Nanobody mutants against Osmia odorant-binding protein 4

Target, odorant-binding protein 4 from Osmia: MKYLLVISCLLLVTDVIRADEDIIKVLEEFVKPCAQENKIMPEELSKFNDNELEGEDRARFGCMKACMMKLTGVVVDNEIQEDKFREIMTKINDEDPDKITAKVEIAKACFEEVKENTDECELAYTFIRCIDLKTPA

Starting nanobody, numbered sequentially along the chain: QVQLQESGGGLVQPGGSLRLSCAASGDVSGILIMGWYRQSPGKQRELVATIIFGRIKLHVYSVKGRFTISRENAKNAWYLQMNSLKPEDTGVYYCHAYSFDEGHSWGQGTQVTVSS

A model of the two together, with the target as the first chain:
Amino acid sequence: MKYLLVISCLLLVTDVIRADEDIIKVLEEFVKPCAQENKIMPEELSKFNDNELEGEDRARFGCMKACMMKLTGVVVDNEIQEDKFREIMTKINDEDPDKITAKVEIAKACFEEVKENTDECELAYTFIRCIDLKTPA
Amino acid sequence: QVQLQESGGGLVQPGGSLRLSCAASGDVSGILIMGWYRQSPGKQRELVATIIFGRIKLHVYSVKGRFTISRENAKNAWYLQMNSLKPEDTGVYYCHAYSFDEGHSWGQGTQVTVSS
């Protein structure tokens, strides 16, 4: 439960107000192991939200994002888990339900755009980029 | 080890402004979170604003639009610009850093008092 709450802040929203303990928990439980698995050093994490990565950086950060998506359970068997995603958004945000529904629809649409890609790292990279570009500032 | 030093606190009238500064020294290369917390009299320390991965700025709802967290690109320093200050903003403000290797690092705190 707690793990799901924190991942949505790092993947889906840039303006959501968060408790500091939830942020640290995401860093330790999801970011750290997935960064280590993909040989990403802490000082490189400023690239996490970079939508214009190329080459080895794009591959490494894409694989890191794929790792995090698997650990959270938001994507299972190449299907977005809408109910789990909505549950996360509902528990961590005081946002009005219409705003939560809009974010879910962005994620669903973005996943449909990328789900046929057989490279899970590229799929994850382009999925998060799609959400970031379609989410209002 | 990371060492943090705050400056810029003081006494201001309601509606006034202050700029808090935090300078980090020591082993700063692994800092993932740069932030500001405050502790009001009789309350627990609470987050005010944070920068994650040097880029993602978040702030609590009660200060949104009035406070702005920022960092200096070439230096290990970050700031809290505090505008339209209210008496409820009174408290001790702490700068904060987090890294995997060192965990939490805190400054000594600087007093902000908003009073008529």

Nothing here is measured; all structures and outcomes are computed predictions.

1. How does the I56F/Y98G mutant fare against the running best, initially the starting nanobody? Result: It is predicted to fare far worse, with no reliable pose. Ile56 in CDR2 originally meets target Asn49, while Tyr98 in CDR3 lies against target Ile24 and Leu27 and hydrogen-bonds to Glu28. Glycine has no side chain for either job, a plausible cause, though Phe56 may contribute.

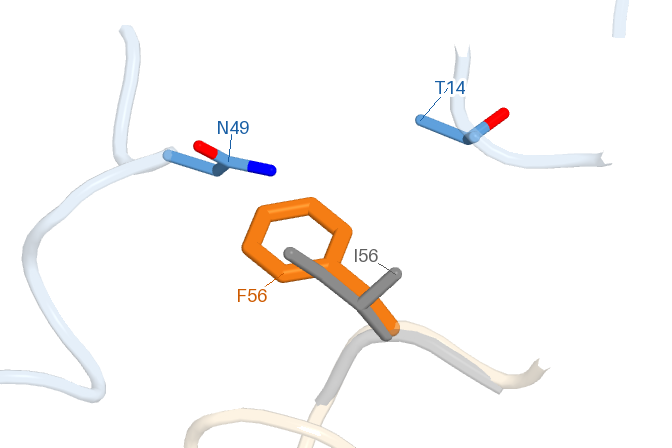
I56F, laid onto the earlier pose, near target Thr14 and Asn49, with the old side chain gray, the new orange and target residues blue. Each close-up shows one of several predicted models, with close polar atoms joined by dashes; only those that persist from model to model count as bonds in the text.

2. True or false: H59M/H104I and the running best are predicted to bind about equally? Result: True, and neither mutation is kept. CDR2 position 59 only grazes the target near Ile17 with either side chain. In CDR3, Ile104 takes over histidine's contact with target Ile24, apparently without a net gain.

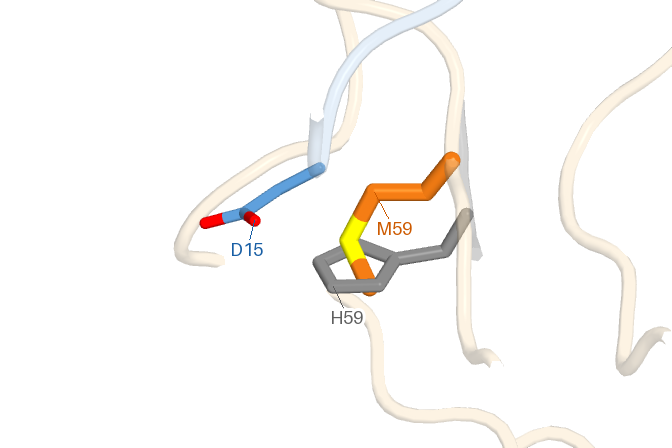
H59M near target Asp15.

3. What do L32F and F53I do to the modelled bound state? Result: They greatly destabilise it, leaving no dependable pose. Leu32 in CDR1 had rested on target Pro42 and Leu45, and Phe53 in CDR2 on target Leu27, Val31, Leu45 and Phe48. Isoleucine may underfill that hydrophobic patch, or Phe32 may crowd its edge.

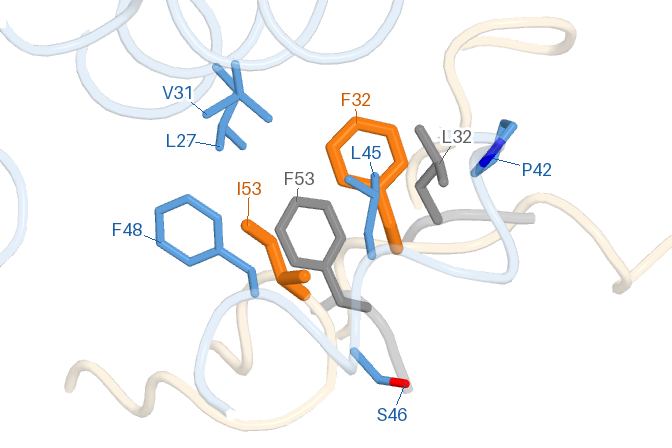
F53I and L32F with target Leu27, Val31, Pro42, Leu45 and Phe48.

4. How does predicted affinity change with L32I/Y98H? Result: It falls. Ile32 preserves leucine's contacts, but His98 gives up target Leu27 and trades the Glu28 hydrogen bond for one to Lys32. Framework residues Tyr37 and Leu47 also lose target Asp20. The shorter ring at 98 is the likelier cause.

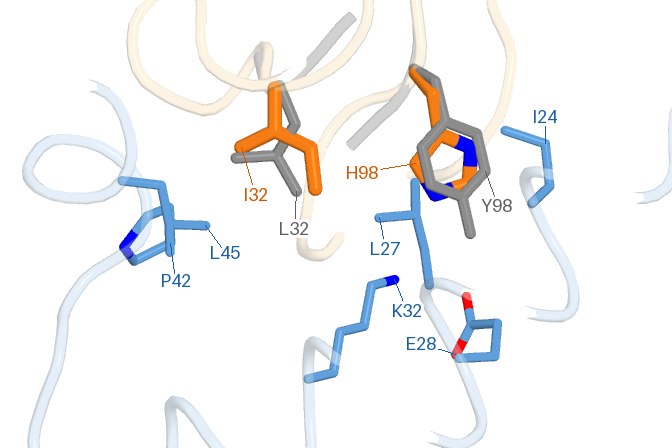
Y98H and L32I with target Ile24, Leu27, Glu28, Lys32 and Leu45.

5. How does L32I/F100L compare with the running best? Result: It is predicted to fare far worse, and its placement is uncertain. Phe100 in CDR3 had spanned target Leu27, Glu28, Lys32 and Pro42, a surface leucine may cover poorly. Ile32 allowed a pose in mutant 4, so suspicion falls mainly on Leu100.

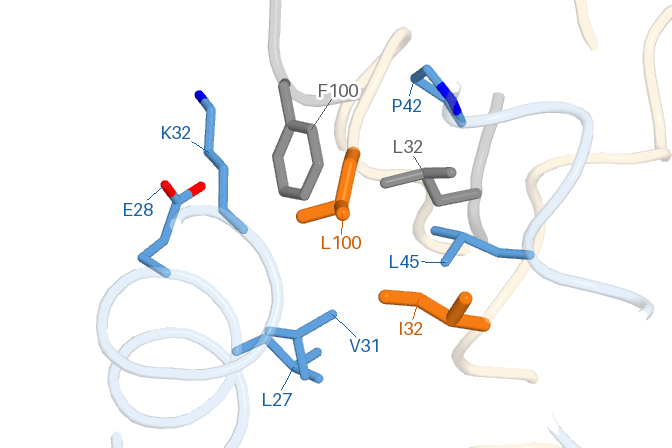
F100L and L32I with target Leu27, Glu28, Lys32, Pro42 and Leu45.

6. True or false: F53Y/F100L is expected to bind about as well as the running best? Result: False; predicted binding is far weaker, with no trustworthy pose. Leu100 recurs, strengthening the case against it. Tyr53 also brings a hydroxyl to the target's nonpolar patch around Val31 and Phe48, but its separate effect is unknown.

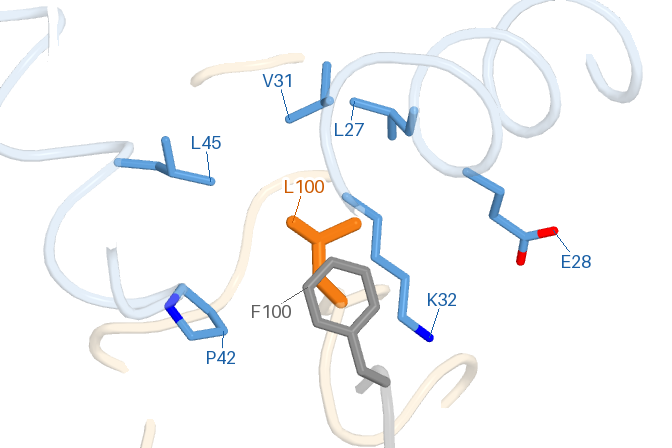
F100L with target Leu27, Glu28, Lys32 and Pro42.

7. How do L32K and R55S affect the modelled complex? Result: It is strongly destabilised, and no clear pose emerges. Lysine brings charge to where leucine met target Pro42 and Leu45. Serine in CDR2 is probably too short to replace arginine's hydrogen bond to the target's Ser46 backbone. Either could be responsible.

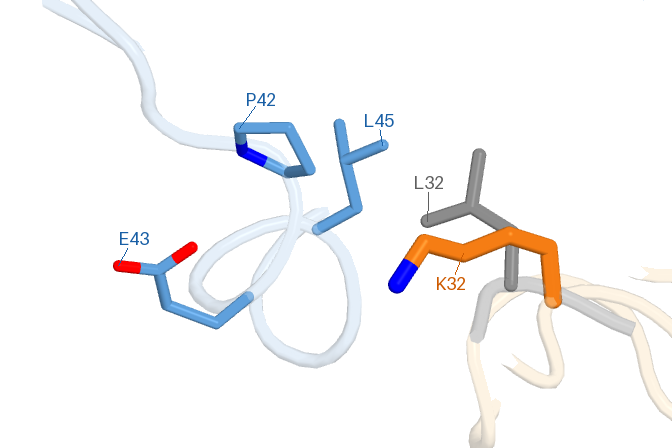
L32K near target Pro42, Glu43 and Leu45.

8. What happens to predicted affinity with L58E/H104S? Result: It holds steady, and the mutant is not kept. In CDR2, Glu58 loses leucine's contact with target Asp15, while Ser104 only brushes target Ile24. The nanobody shifts, and its Phe100 gains target Val31 and Leu45, which may compensate. Neither original side chain seems essential.

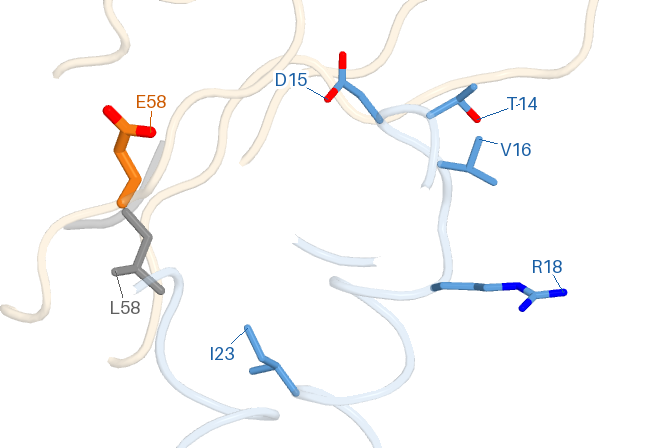
L58E near target Asp15, Val16 and Ile23.

9. How does L58K/F100K fare against the running best? Result: It is predicted to fare far worse, without a credible pose. Position 58 has just tolerated a charge, albeit the opposite one, so Lys100 is the stronger suspect. It replaces a broad ring with a positive charge near target Leu27 and Lys32.

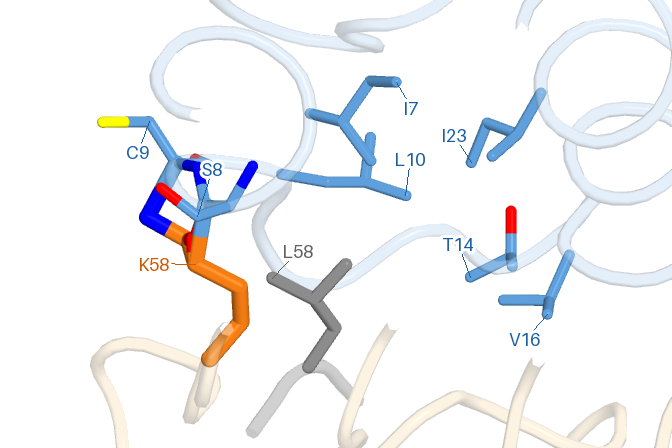
L58K near target Leu10, Thr14, Val16 and Ile23.

10. True or false: I52D/F100D matches the running best in predicted binding? Result: False; it is far weaker and cannot be placed reliably. Ile52 in CDR2 had touched target Ile23, and Phe100 target Leu27. Aspartate is costly to bury against such hydrocarbon groups, and at 100 it may also be repelled by target Glu28.

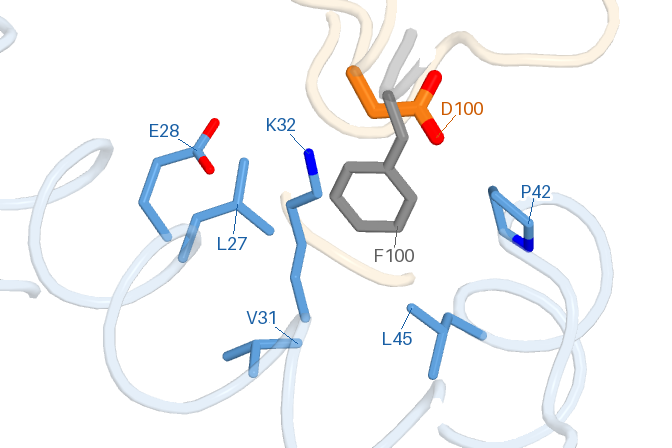
F100D with target Leu27, Glu28, Val31 and Lys32.

11. What is the impact of L32V/I33L on the modelled bound state? Result: It is stabilised, and this mutant becomes the running best. In CDR1, Leu33 retains isoleucine's contact with target Leu27 and adds Ile23, while the smaller Val32 only skims target Pro42 and Leu45. The extra hydrophobic contact may explain the gain, though neither mutation is tested alone. The gain comes despite the framework losing target Asp20.

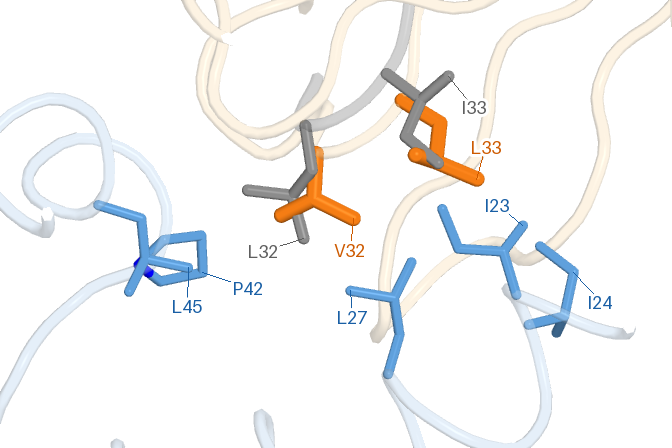
I33L and L32V with target Ile23, Leu27, Pro42 and Leu45.

12. How does predicted affinity respond to I56N/F100Y? Result: It falls. Asn56 exchanges faint contacts with target Leu10 and Asn49 for faint ones with Ile92 and Asn93. Tyr100 hydrogen-bonds to the target's Leu27 backbone and gains Glu28 and Pro42, but loses Val31. Burying its hydroxyl may cost more than the bond repays.

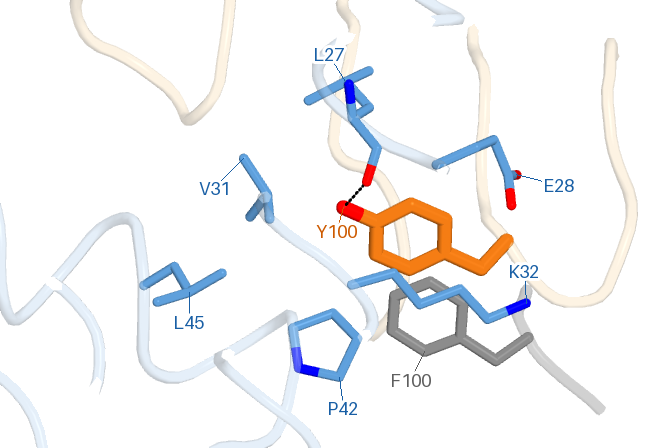
F100Y with target Leu27, Glu28, Val31, Lys32 and Pro42.

13. How does I56N/F100I compare with the running best? Result: It is predicted to fare about equally and is not kept. In a shifted pose, Ile100 holds target Leu27 and Lys32, and Asn56 hydrogen-bonds to target Asn93. Only position 100 differs from mutant 12, so isoleucine suits this background better than tyrosine, and a ring is not indispensable. The contacts do not explain why the leucine mutants did so poorly.

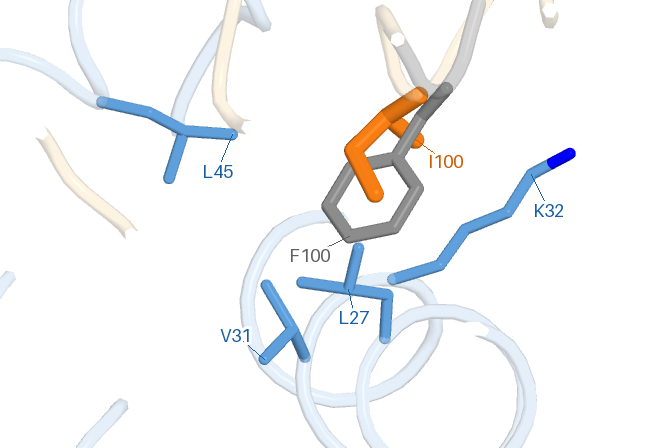
F100I, with the old binder laid onto the new pose, beside target Leu27, Val31 and Lys32.

14. True or false: L33F/I52M is predicted to bind about as well as the running best? Result: False; it is weaker. Phe33 adds target Ile24 to leucine's contacts, while Met52 keeps target Leu10 but loses Ile23. That loss, or crowding by the new ring, may outweigh the added contact.

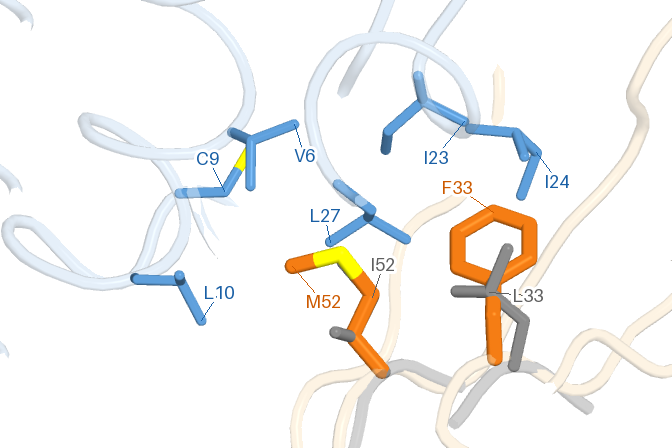
L33F and I52M with target Leu10, Ile23, Ile24 and Leu27.

15. What do L58Y and H59T do to the modelled bound state? Result: They stabilise it, giving a new running best. Leu58 had touched target Ile17, and His59 had made a backbone hydrogen bond to it. The pose shifts, and Tyr58 lies against target Ile23, Ile92, Asn93 and Asp94, while Thr59 just grazes Asp94. The framework regains target Asp20. Tyrosine's ring and hydroxyl plausibly suit this mixed nonpolar and polar surface, though Thr59 may help.

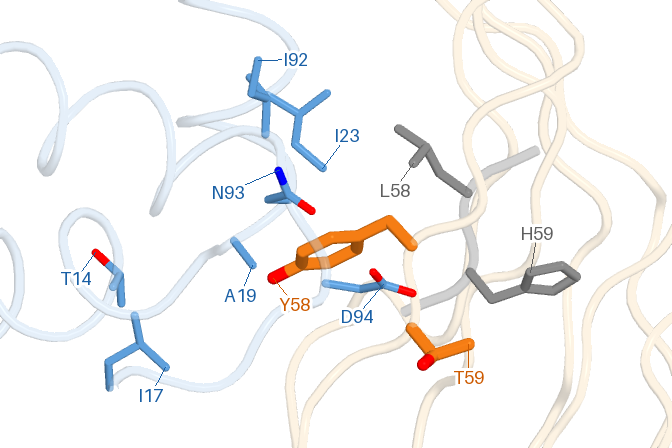
L58Y and H59T with target Ile17, Ile23, Ile92, Asn93 and Asp94.

16. How does predicted affinity change with F53S/Y58L? Result: It falls, and the pose moves. Ser53 keeps target Leu45 and makes a backbone hydrogen bond to Ser46, but gives up Leu27, Val31 and Phe48. Of tyrosine's target partners, Leu58 retains only Asn93. Both rings probably matter, though their shares cannot be separated.

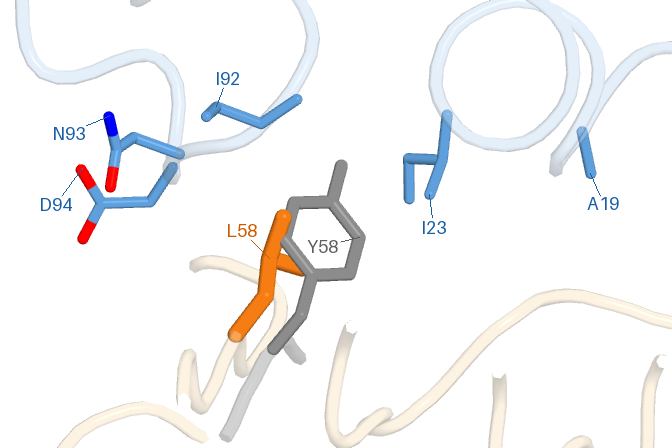
Y58L with target Ile23, Ile92, Asn93 and Asp94.

17. How does I56L/Y98V fare against the running best? Result: It is predicted to fare far worse. Leu56 still meets target Asn49, but Val98 loses target Ile24 and the Glu28 hydrogen bond. The pose shifts, and the nanobody's Leu33 and Phe53 both leave target Leu27. As in mutants 1 and 4, losing Tyr98 is the likely cause.

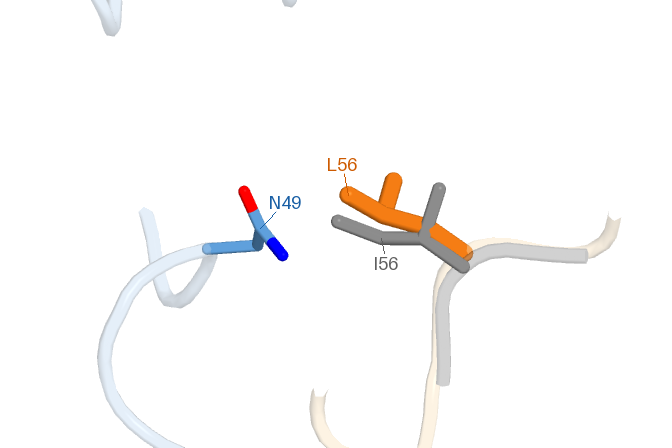
I56L beside target Asn49.

The best design overall is mutant 15, which carries L32V, I33L, L58Y and H59T and is predicted to bind far better than the start, with a confidently modelled interface.

Final nanobody: QVQLQESGGGLVQPGGSLRLSCAASGDVSGIVLMGWYRQSPGKQRELVATIIFGRIKYTVYSVKGRFTISRENAKNAWYLQMNSLKPEDTGVYYCHAYSFDEGHSWGQGTQVTVSS

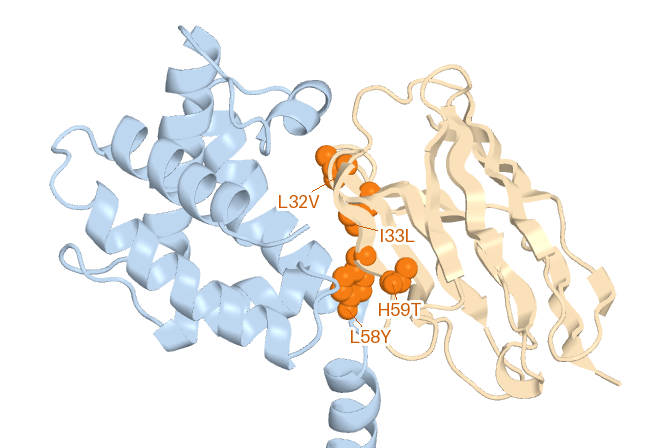
The final complex, with the target pale blue, the nanobody pale orange and side chains that differ from the start as orange spheres.

What does this target want from a binder? The predictions favor hydrophobic cover for its helical surface: nanobody Leu33 on target Ile23, Ile24 and Leu27; Phe53 on target Leu27, Val31, Leu45 and Phe48; and Phe100, or possibly isoleucine, between target Leu27 and Lys32. They favor tyrosine at 98, hydrogen-bonding to target Glu28, and at 58, reaching the target's Asn93–Asp94 loop. Supporting hydrogen bonds run from nanobody Tyr37 to target Asp20, and from nanobody Arg55 and Lys64 to the backbones of target Ser46 and Asp94. Nanobody positions 59 and 104 appear tolerant.

The predictions argue against shrinking nanobody residues 53 or 98, placing charge at 32, 52 or 100, using leucine or tyrosine at 100, and introducing phenylalanine at 32 or 33. Since every mutant carries paired mutations, these single-position preferences remain inferences.